Student: How does a binder grip a greasy patch bordered by both positive and negative charges? That is the problem at this site on a bacterial heavy-metal-associated domain-containing protein.

Target sequence: MKENNISRYAEKKENALMETVVLKVSGMETEKDPKKVRRAAKQFEGVSKVTVNQETGEVEVGFEPPATLNVIKLAIEEEGFTVSE

Starting nanobody: QVQLQESGGGLVQPGGSLRLSCAASGLISIFNRMSWYRQAPGKERELVATTYAGGGPDQYADSVKGRFTISRDNAKNTVSLQMNSLKPEDTAVYYCNLKDFTDYSINNYWGQGTQVTVSS

Tutor: It must cover the nonpolar surface without burying charges unpaired. All structures and outcomes here are computed, not measured. Numbering runs sequentially along each chain, not by an antibody scheme.

Student: Round one is D103T+S105R, in the binder's CDR3. What do the old residues touch?

Tutor: D103 hydrogen-bonds to target T68 and rests against T68 and N70; S105 grazes target L74. Computed binding holds level, so the start remains the running best. T103 makes a backbone hydrogen bond to N70, perhaps offsetting the lost contacts, while R105 stays peripheral.

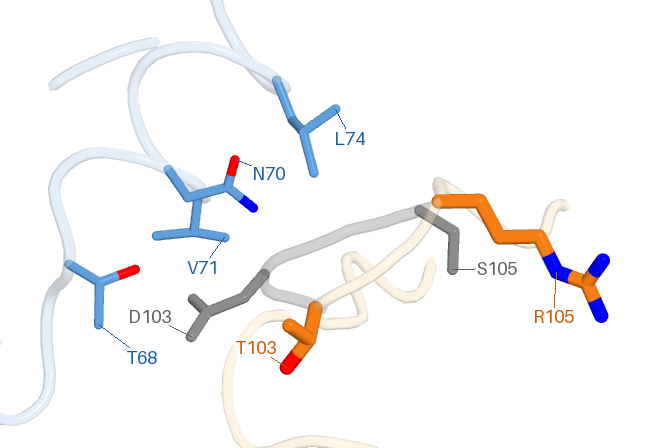
D103T+S105R near target T68, N70, V71 and L74, with old side chains gray, new ones orange and target residues blue. Each close-up shows one of several predicted models, with close polar atoms joined by dashes; the text goes by what most predictions agree on, which may be fewer bonds.

Student: What about G56V, in CDR2?

Tutor: G56 has no lasting target contact. The variant ranks higher and becomes the running best. Valine lies against target R39, K42 and Q43, probably covering the nonpolar stems of these long polar side chains.

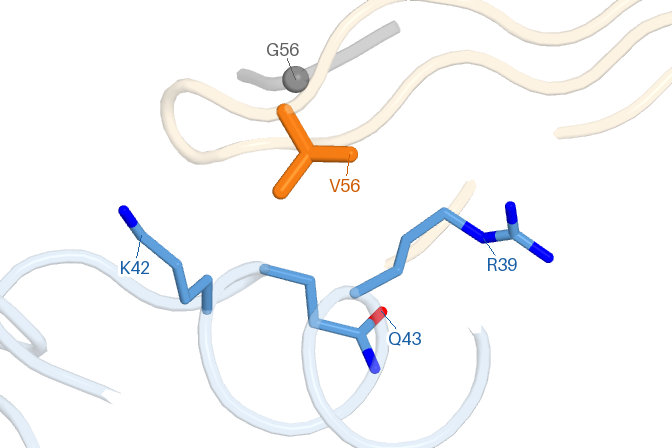
G56V beside target R39, K42 and Q43.

Student: And Y104S, in CDR3?

Tutor: Y104 only brushes target L74. The ranking is essentially unchanged, and tyrosine stays. Serine brushes L74 too, suggesting the ring contributes little.

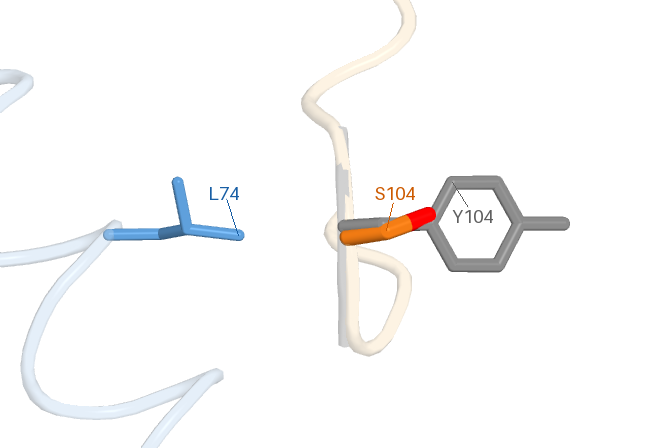
Y104S near target L74.

Student: How does R33P+I106P fare?

Tutor: R33, in CDR1, forms salt bridges with target E78 and E79; I106, in CDR3, leans on target L74 and E78. Computed binding falls steeply, and no reliable pose emerges. Lost charge pairing, lost packing or proline's backbone restrictions could each be responsible.

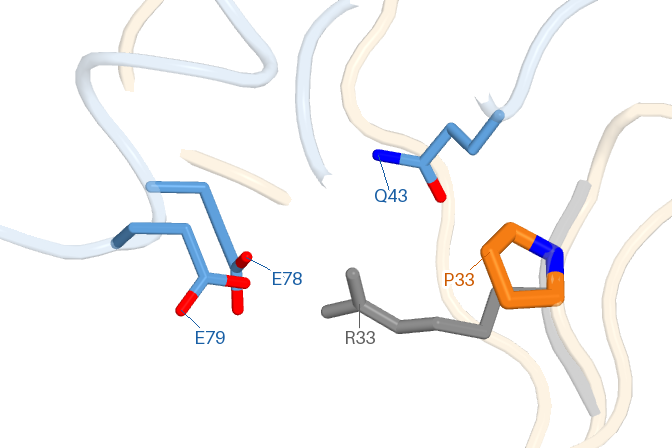
R33P, overlaid on the earlier design's pose, with target Q43, E78 and E79.

Student: What if S105R comes alone?

Tutor: S105 skims target L74. This ranks alongside the running best and is not kept. Arginine also just skims L74, apparently finding no charged partner.

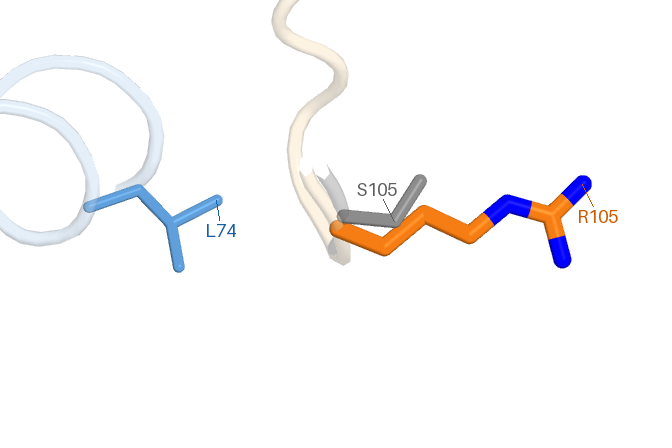
S105R near target L74.

Student: And Y104I?

Tutor: Again, the tyrosine hardly reaches target L74. Computed binding stays put, as does the running best. Isoleucine gets no better hold, and binder D103 slips off target N70 without evident cost.

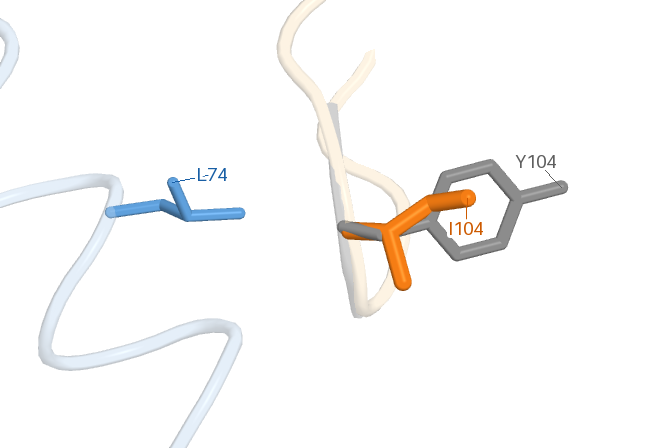
Y104I near target L74.

Student: Next comes Y52I+Y104F. What does Y52 do?

Tutor: From CDR2 it presses on target R39 and Q43, while Y104 sits at the fringe by L74. The pair ranks lower. Both replacements keep those contacts, but binder R33 loses its bridge to target E78, and binder G54 and V56 lose their hold on target Q43. Since position 104 has been tolerant, Y52I is the likelier cause, perhaps by shifting the loop.

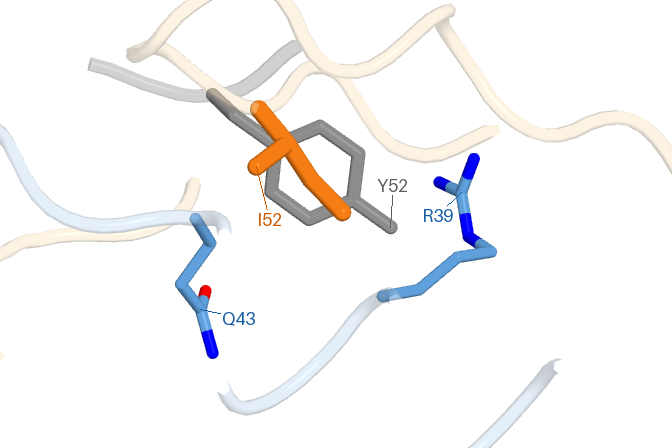
Y52I beside target R39 and Q43.

Student: What happens with F31N+A53P?

Tutor: F31, in CDR1, covers target F44, P66, A67 and V71; A53, in CDR2, grazes target Q43. Computed binding rises sharply, making this the running best, with V56 retained. N31 still meets F44 and hydrogen-bonds to the backbone of P66. P53 nestles against Q43 and F44, though binder R33 gives up target E79. Asparagine may satisfy an exposed backbone group while proline stiffens CDR2, but neither can be credited separately.

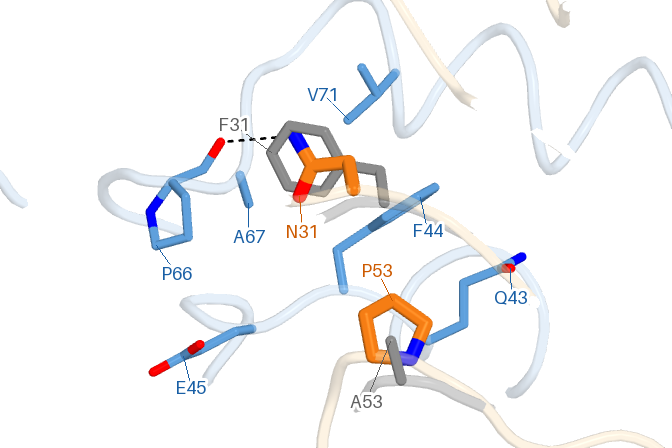
F31N+A53P with target Q43, F44, E45, P66, A67 and V71.

Student: And G54A, next door?

Tutor: G54 makes a backbone-to-backbone hydrogen bond with target Q43. Down goes computed binding. Alanine keeps that bond and touches target E45, and binder Y52 gains a hydrogen bond to target R39. However, binder N31 and R33 lose their hydrogen bonds to target P66 and Q43. The methyl may nudge the binder without offering a polar contact in return.

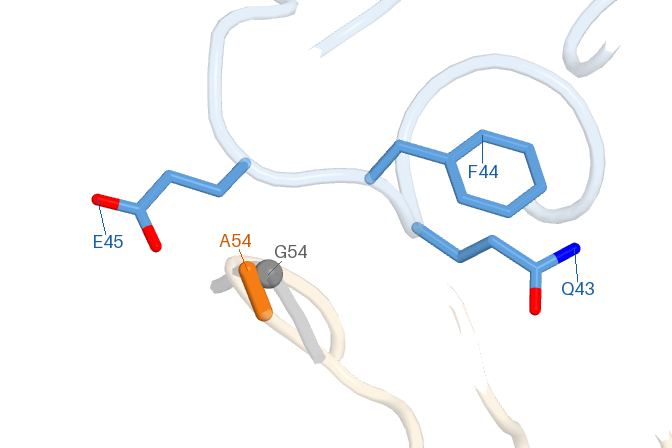
G54A beside target Q43, F44 and E45.

Student: What about R33Y+F101P?

Tutor: R33 now hydrogen-bonds to target Q43 and pairs with E78. F101, in CDR3, lies on target F44, V71, L74 and A75. This ranks far lower, with no trustworthy pose. A charge pair and a large nonpolar contact are removed together, so their shares are unclear.

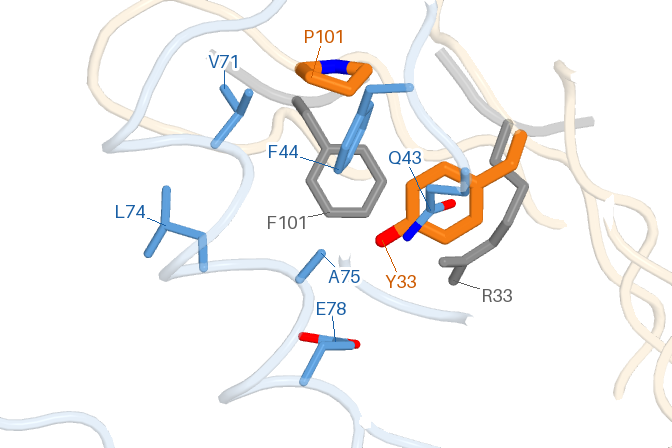
R33Y+F101P with target Q43, F44, V71, L74, A75 and E78.

Student: And N32G+D58T?

Tutor: Neither N32 in CDR1 nor D58 in CDR2 touches the target consistently. Computed binding drops heavily. The replacements make no steady contact either, but binder N31 loses its bond to target P66. Contacts explain little here; glycine might loosen CDR1, though D58T could also matter.

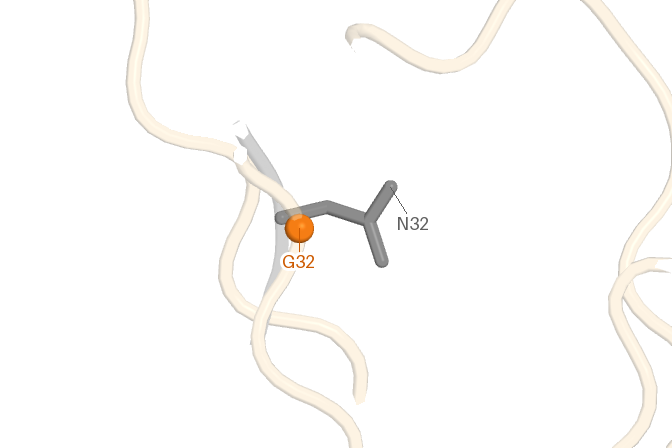
N32G, with no target residue close enough to draw.

Student: How about F101N?

Tutor: The ring spans target F44, V71, L74 and A75. The variant ranks far below the running best. Asparagine reaches only F44, and binder R33 loses its bond to target Q43. A small polar amide probably covers this greasy patch poorly.

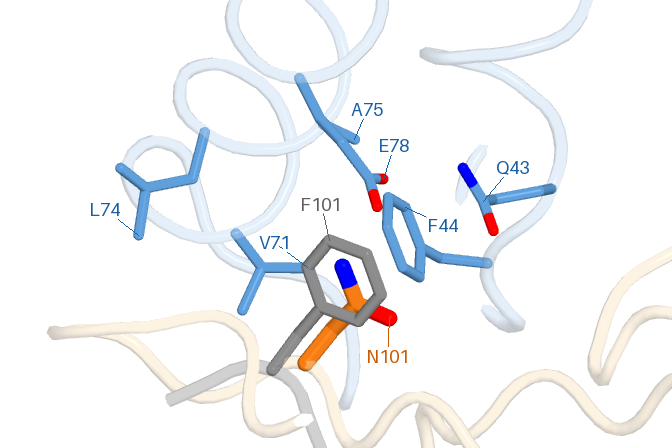
F101N with target Q43, F44, V71, L74, A75 and E78.

Student: And F101L?

Tutor: It replaces the same ring on the same patch, and computed binding again goes down a long way. Leucine keeps target F44, V71 and A75 but misses L74, while binder V56 leaves target R39. Being nonpolar seems insufficient; the ring's breadth and shape probably matter.

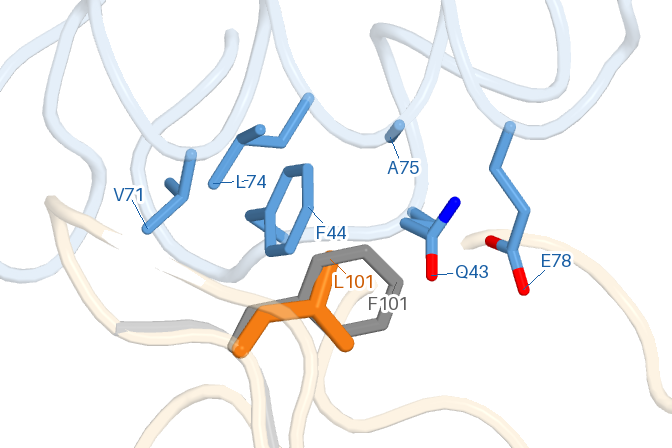
F101L with target Q43, F44, V71, L74, A75 and E78.

Student: What does V56Y do?

Tutor: V56 rests on target R39, K42 and Q43. The ranking scarcely moves, so valine stays. Tyrosine keeps R39 and K42, and binder Y52 replaces binder Q59 against R39. Either side chain apparently covers those stems adequately.

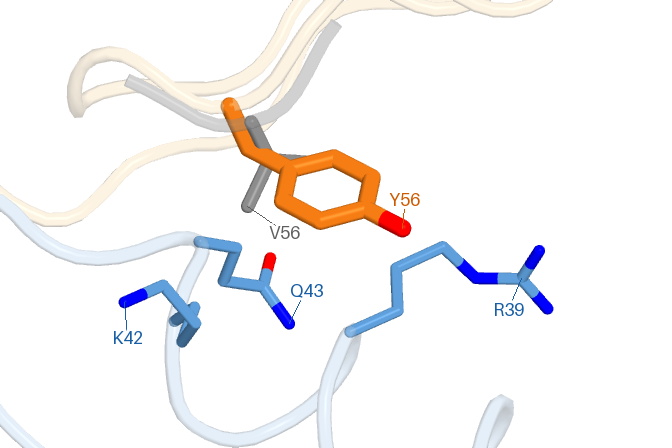
V56Y beside target R39, K42 and Q43.

Student: And N31G+Y104S?

Tutor: N31 contacts target F44 and bonds to the P66 backbone; Y104 brushes target L74. Together the changes rank much lower. G31 hardly reaches F44, binder P53 loses F44, and binder F101 loses L74. New bonds from binder R33 and Y52 to target E79 and R39 do not compensate. Y104S alone was neutral in an earlier design, so losing the asparagine is the probable cause.

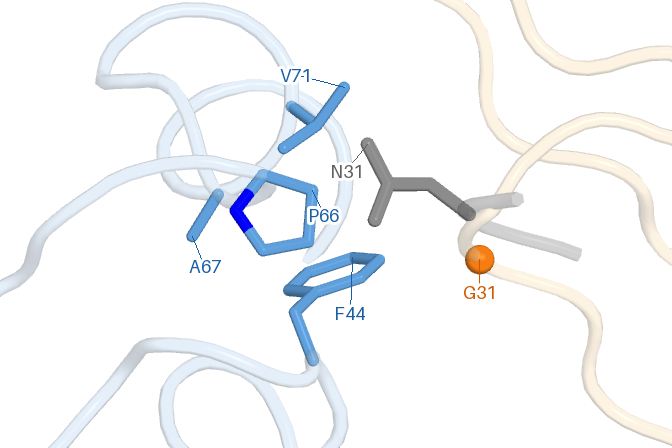
N31G with target F44, P66, A67 and V71.

Student: What about Y104W?

Tutor: Y104 has just its glancing contact with target L74. Computed binding is much the same, and the change is not adopted. Even tryptophan only grazes L74, so this position probably lies outside the working interface.

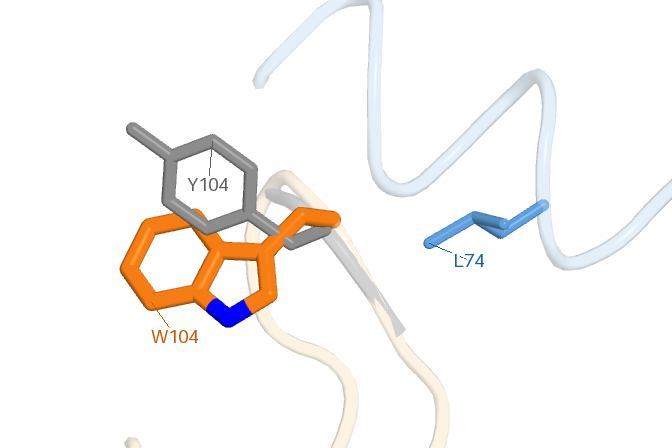
Y104W near target L74.

Student: And I30L+G54S?

Tutor: I30, in CDR1, sits on target P66, and G54 has its backbone bond to target Q43. The pair ranks about level and is not kept. Leucine holds P66. Serine preserves the bond, adds others to the K42 and Q43 backbone, and touches Q43 and F44. Binder N31 gains target V71, but binder P53 and V56 lose F44 and Q43 respectively. The hydroxyl may repay the crowding as alanine could not, though I30L clouds that comparison.

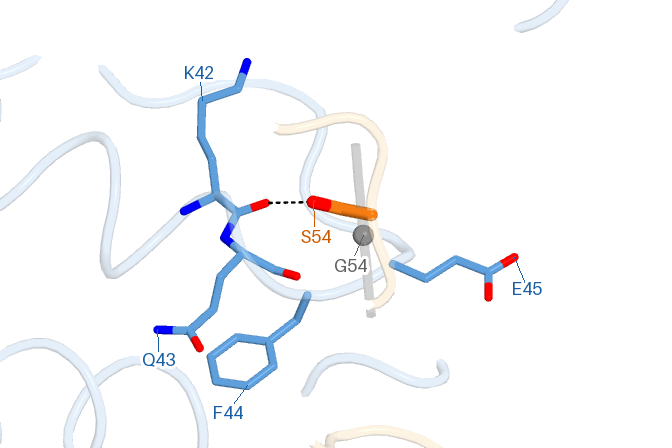
G54S with target K42, Q43, F44 and E45.

Student: Which design is best overall?

Tutor: The one carrying F31N+A53P+G56V, which ranks far higher than the start and has a confidently predicted interface.

Final sequence: QVQLQESGGGLVQPGGSLRLSCAASGLISINNRMSWYRQAPGKERELVATTYPGGVPDQYADSVKGRFTISRDNAKNTVSLQMNSLKPEDTAVYYCNLKDFTDYSINNYWGQGTQVTVSS

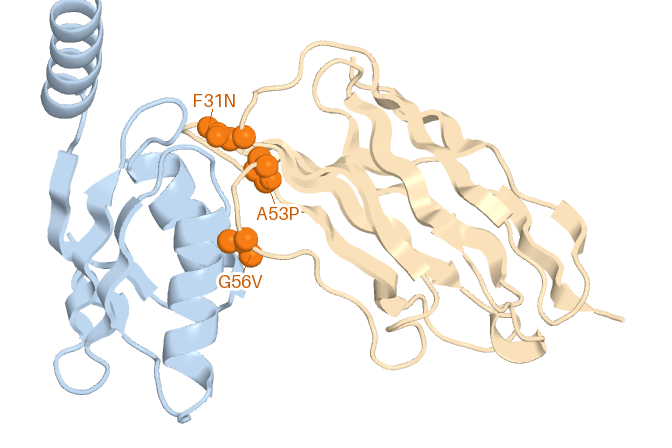
The whole final complex, target pale blue and binder pale orange, with side chains that differ from the start as orange spheres.

Student: So what does this target want from a binder?

Tutor: The predictions favor phenylalanine at binder position 101, spread over target F44, V71, L74 and A75. They favor N31 bonding to the target's P66 backbone, together with P53 against Q43 and F44. Position 56 suits a side chain with nonpolar surface, valine or tyrosine, over target R39 and K42. Binder Y52 and G54 hold target Q43, while binder R33 and K99 supply positive charges for target E78, though K99 is untested and R33 never changes alone.

Binder positions 104 and 105 offer latitude but no predicted gain. The predictions argue against shrinking F101 or putting alanine at 54. They also caution against glycine at 31 or 32, isoleucine at 52, and proline at 33 or 106, although each of those appears only alongside another change.